Ranking nanobody variants against Immunity protein 10

The target is Immunity protein 10 from Actinomycetes, or possibly one domain of it. The nanobody's site covers several strands and the adjoining helices and loops, mixing hydrophobic patches with acidic residues.

Target sequence: MTIKFTAQVVGVEELPDEETLLAGVAEHEDGSGLSLTFMCGLYEPDEQDTALGMDSYCLVTPDQGTAYGGVSEATLQDGVLRVVVAEHDLEALKLDETDIEAGLAVDNESVEQLRRGLRRILAYGRLDARPAIIRL

Starting nanobody: EVQLVESGGGLVQAGGSLRLSCAASGFLFAMHTMGWYRQAPGKQRVVVASIELFGGADYANSVKGRFTISRDNAKNTVYLQMNSLKPEDTAVYYCARIVTLGSKEIASWGQGTQVTVSS

All structures here are computed, and each outcome reflects a predicted interface score instead of a measured affinity. Numbering is sequential along each chain, without an antibody scheme. Every round mutates the parent, the best design so far, and only a higher-ranking variant replaces it.

Round 1. What happens when binder Glu52, in CDR2, changes to Asp?

Prediction: The variant ranks level with the parent. Glu52 touches target Asp63, a like charge, and Gln64, whose backbone it hydrogen-bonds. The shorter Asp loses the packing and the close approach to Asp63 but still bonds to Gln64, while binder Met31 gains contact with target Leu22. These changes may cancel.

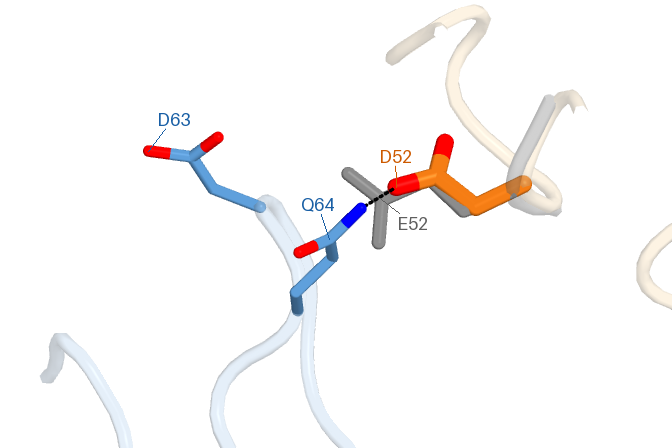
Glu52 to Asp, with the old side chain gray, the new one orange, and target Asp63 and Gln64 blue. Only one of the repeated predictions is pictured each time, with dashes for its possible hydrogen bonds; only those that persist from model to model count as bonds in the text.

Round 2. How does Leu101 to Glu, in CDR3, fare?

Prediction: It scores far below the parent. Leu101 rests against target Thr20, Met39 and Cys40. The variant cannot be placed reliably, but burying a charge in this partly hydrophobic patch is probably costly.

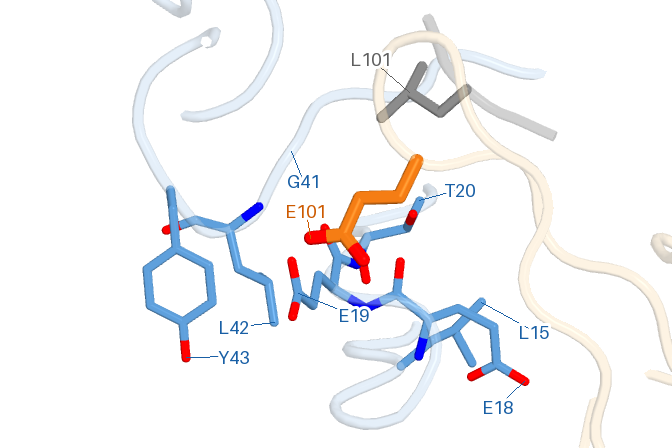
Leu101 to Glu, overlaid on the parent's pose near target Glu18, Glu19 and Thr20.

Round 3. What does Val99 to Tyr do in CDR3?

Prediction: It is expected to reduce affinity greatly. Val99 fits against target Glu18 and Thr20. No dependable pose emerges with Tyr, whose ring may be too large for that space.

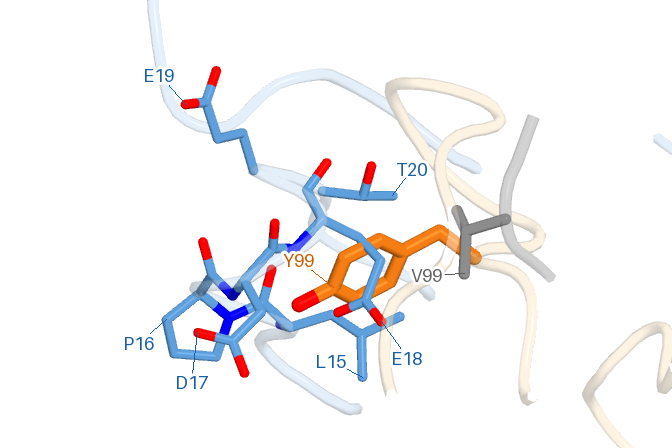
Val99 to Tyr, overlaid on the parent's pose near target Leu15, Glu18 and Thr20.

Round 4. Where does Ile106 to Leu, also in CDR3, rank?

Prediction: It roughly ties with the parent. Both isomers lie against target Glu18, so their branching seems to matter little.

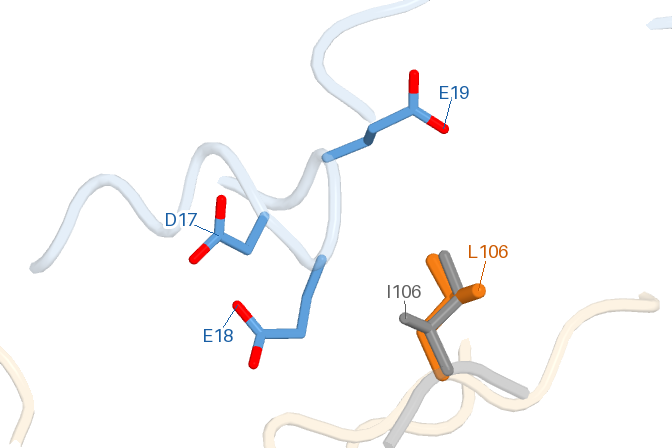
Ile106 to Leu beside target Asp17, Glu18 and Glu19.

Round 5. What follows from His32 to Trp in CDR1?

Prediction: The variant is predicted to bind worse. His32 hydrogen-bonds to target Glu13 and touches Leu15. The larger Trp may not reproduce that geometry, though its placement is too uncertain to tell.

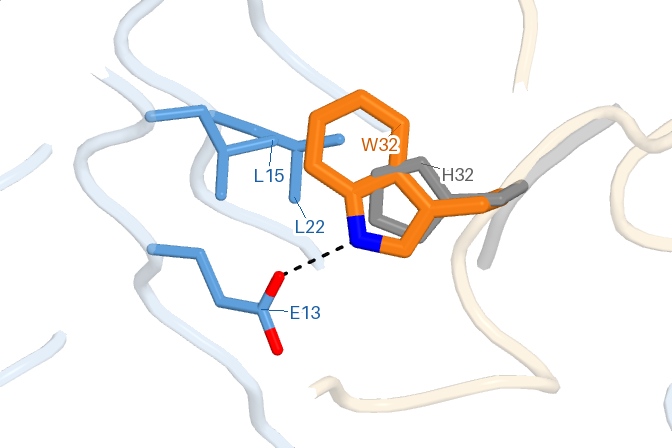
His32 to Trp with target Glu13, Leu15 and Leu22.

Round 6. How does Gly102 to Tyr, in CDR3, compare?

Prediction: It ranks far lower. The Gly102 backbone hydrogen-bonds to target Tyr68, whereas the variant has no trustworthy pose. The loop may need glycine's small size or its unusual backbone angles.

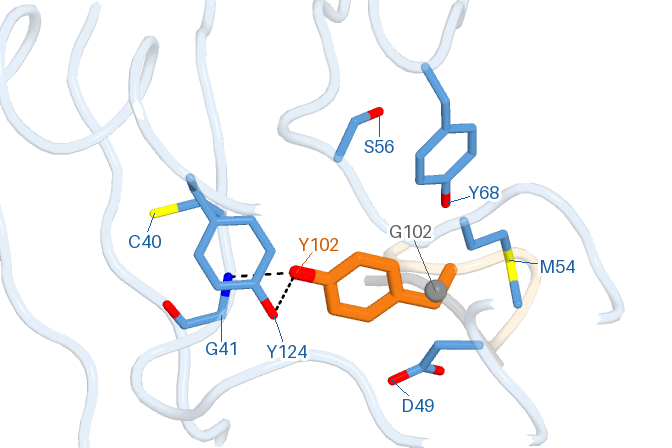
Gly102 to Tyr among target Asp49, Met54 and Tyr68.

Round 7. What is the effect of Ile106 to Arg?

Prediction: The mutation is expected to enhance affinity and is carried forward. Arg keeps the contact with target Glu18 and reaches Glu19, forming a salt bridge. Binder Ser103 also gains a hydrogen bond to target Gln48. A long, positive side chain appears to suit this acidic helix.

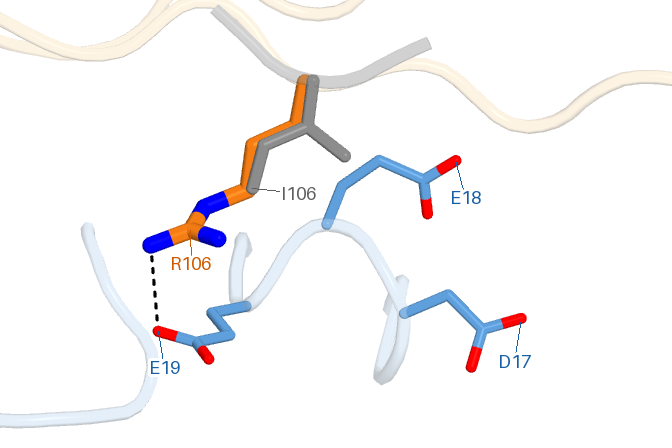
Ile106 to Arg beside target Asp17, Glu18 and Glu19.

Round 8. How does Glu52 to Lys fare?

Prediction: The ranking is essentially unchanged. Lys still touches target Gln64 but loses Glu's hydrogen bond to it. With Asp also neutral in its effect, this position shows no clear charge preference.

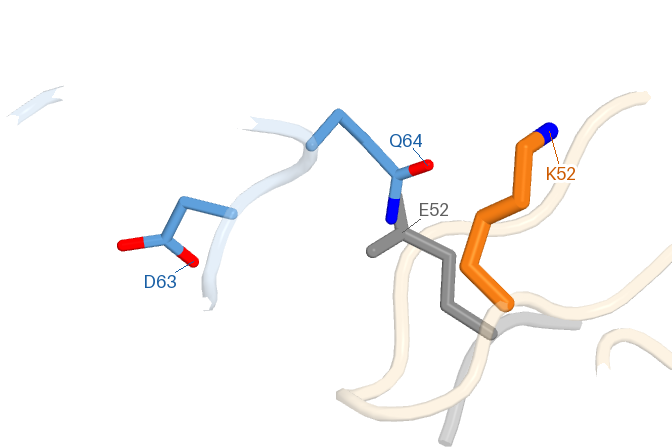
Glu52 to Lys near target Asp63 and Gln64.

Round 9. Where does Met31 to Leu, in CDR1, rank?

Prediction: It scores about the same, so Met stays. Both hydrophobic side chains sit against target Val9 and Gly24.

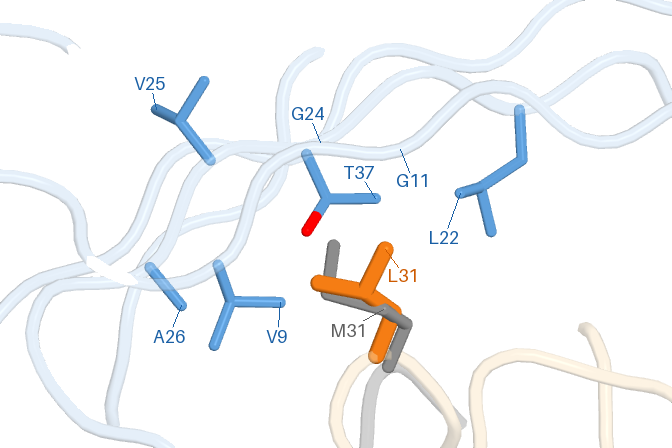
Met31 to Leu with target Val9, Leu22 and Gly24.

Round 10. What does Ser103 to Asp do in CDR3?

Prediction: The variant is predicted to bind far worse. Ser103 hydrogen-bonds to target Gln48 and Asp49, engaging the latter through its backbone too. Asp keeps the Gln48 bond and touches target Leu52, but replaces the bonds to Asp49 with a nearby like charge. Repulsion is the likely cause.

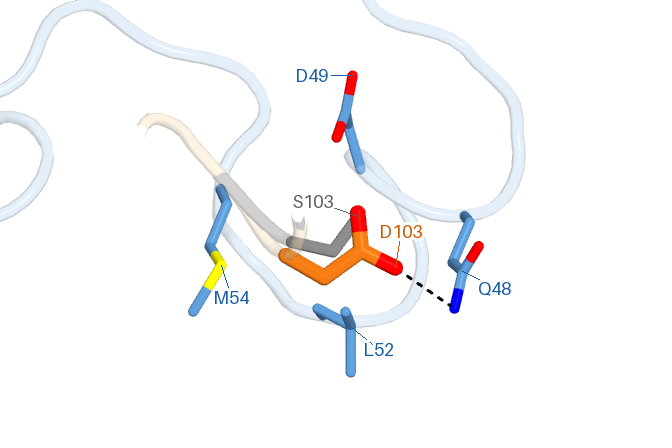
Ser103 to Asp near target Gln48, Asp49 and Leu52.

Round 11. How does Phe54 to Arg, in CDR2, compare?

Prediction: It ranks higher and becomes the parent. Phe lies across target Gly31, Ser32, Gly33, Ser35 and Pro62. Arg retains the Pro62 contact and hydrogen-bonds to the Gly33 backbone. A hydrogen-bond donor may suit this glycine-rich loop better than a nonpolar ring, and the acidic surroundings may favor its charge.

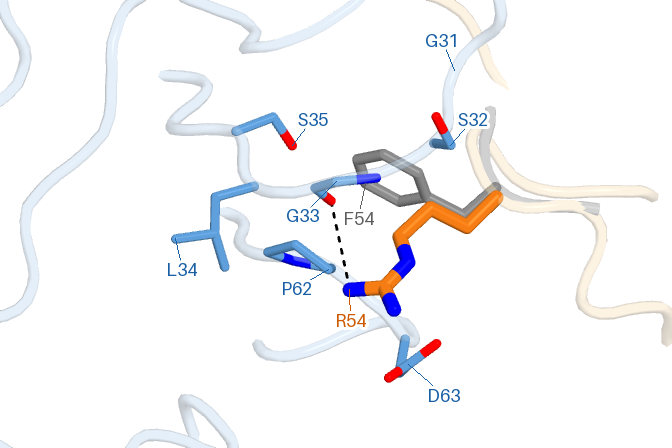
Phe54 to Arg with target Gly33, Pro62 and Asp63.

Round 12. What follows from Thr33 to Val in CDR1?

Prediction: Little change in affinity is expected. Thr33 makes no consistent contact and Val only grazes target Gln64, suggesting a peripheral position.

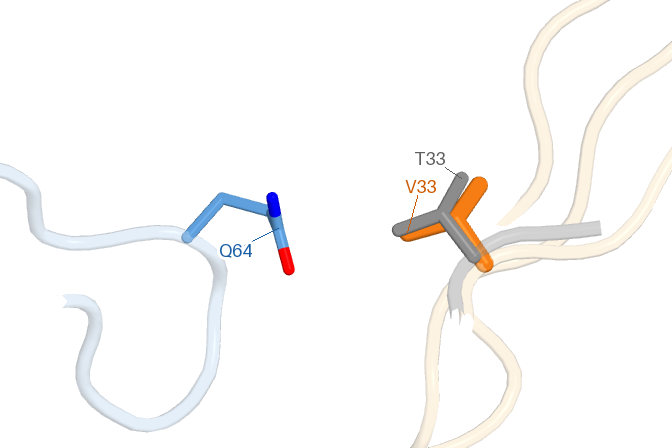
Thr33 to Val near target Gln64.

Round 13. What is the effect of Arg106 to Tyr?

Prediction: The variant scores below the parent. Tyr still touches target Glu18 and Glu19, but a hydrogen bond replaces the Glu19 salt bridge, and binder His32 loses contact with target Leu15. Together with the Ile and Leu results, this points to charge as Arg's advantage.

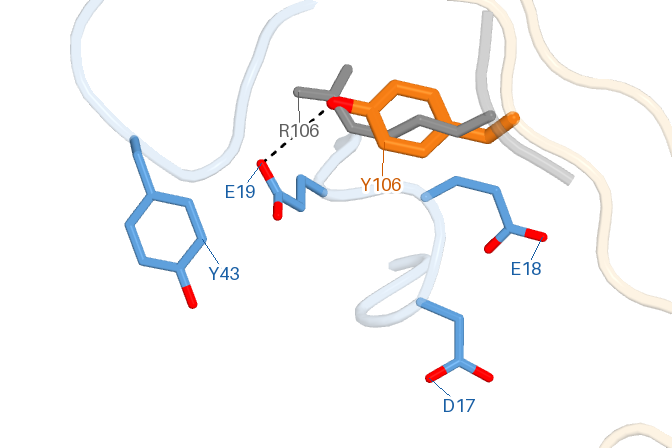
Arg106 to Tyr beside target Glu18, Glu19 and Tyr43.

Round 14. How does Gly102 to Val fare?

Prediction: It is expected to reduce affinity sharply. Val touches target Asp49, but the backbone bond to Tyr68 disappears, as does binder Met31's contact with target Val9. As with Tyr, adding a side chain probably disturbs the loop's fit.

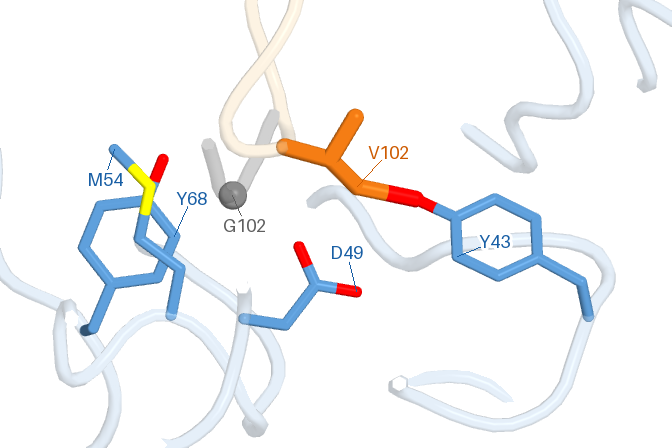
Gly102 to Val among target Tyr43, Asp49, Met54 and Tyr68.

Round 15. Where does Met31 to Leu rank on the current parent?

Prediction: It scores above the parent and is kept. Leu touches target Val9 and Gly24 just as Met does. Elsewhere, binder Asn73 loses a hydrogen bond to the target's Asp30 backbone, and binder Lys104 loses a salt bridge to target Asp46. These contacts do not explain the gain. The parent has acquired Arg54 since round 9, so the effect may depend on that background.

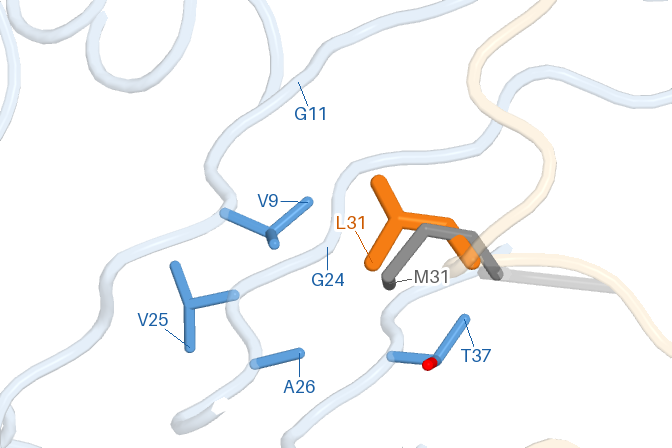
Met31 to Leu with target Val9, Gly24 and Ala26.

Round 16. What does Ser103 to Gln do?

Prediction: It ranks alongside the parent. Gln gives up Ser's hydrogen bond to target Gln48, but extends to Leu52 and Met54 and bonds to Asp49 through its backbone. Binder Lys104 regains its salt bridge, while binder Leu101 and Arg106 lose contact with target Thr20 and Tyr43, respectively. Tolerance of this larger, neutral residue supports charge as the trouble with Asp.

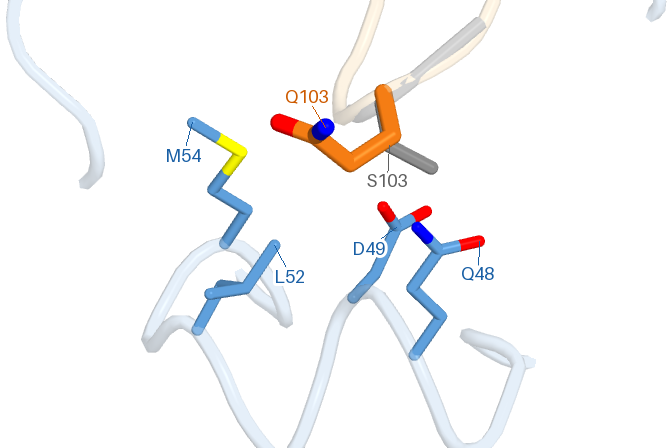
Ser103 to Gln near target Gln48, Asp49, Leu52 and Met54.

Round 17. How does Asp58 to Asn, in CDR2, compare?

Prediction: The two designs score about equally. Asp58 hydrogen-bonds to target Gln64 and Asn makes no lasting contact, so that bond appears to contribute little.

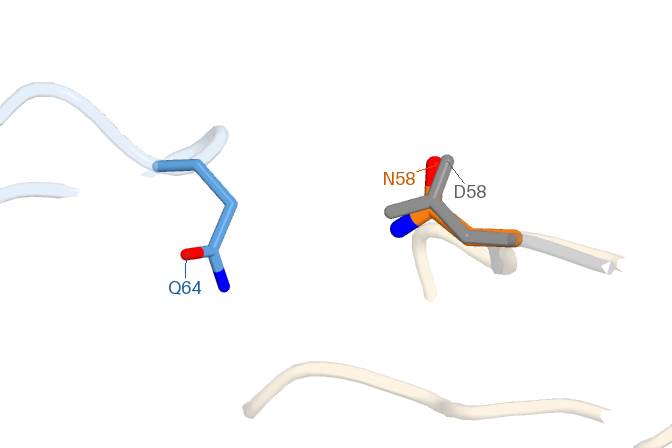
Asp58 to Asn near target Gln64.

The best design overall is that of round 15, combining Met31 to Leu, Phe54 to Arg and Ile106 to Arg. It ranks far higher than the start, and its interface is predicted with confidence.

Final nanobody: EVQLVESGGGLVQAGGSLRLSCAASGFLFALHTMGWYRQAPGKQRVVVASIELRGGADYANSVKGRFTISRDNAKNTVYLQMNSLKPEDTAVYYCARIVTLGSKERASWGQGTQVTVSS

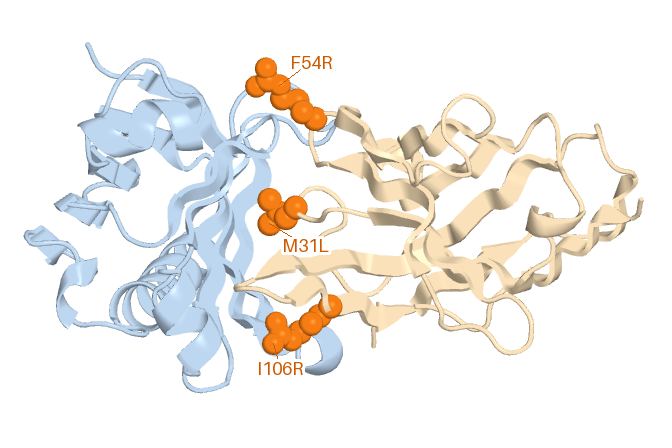
The final complex, with the target pale blue, the binder pale orange, and binder Leu31, Arg54 and Arg106 as orange spheres.

The predictions favor a closely fitting CDR3: compact Val99 against target Glu18 and Thr20, hydrophobic Leu101 against Met39 and Cys40, and Gly102 bonding to Tyr68. Binder position 103 suits a neutral polar residue, Ser or Gln. In CDR1, Leu31 covers target Val9 and Gly24, while His32 and the backbone of the untested Leu28 bond to target Glu13.

They also favor well-placed positive charge. In the final model, binder Arg106 pairs with target Glu19, the untested Arg97 with Glu18, and Arg54 with Asp63, a salt bridge not seen in round 11. Charge alone is not enough, since Lys at binder position 52 makes little difference, as do the conservative changes at 33 and 58. The binder changes to avoid are acidic residues at 101 and 103, large aromatic rings at 32 and 99, a side chain at 102, and loss of the positive charge at 106.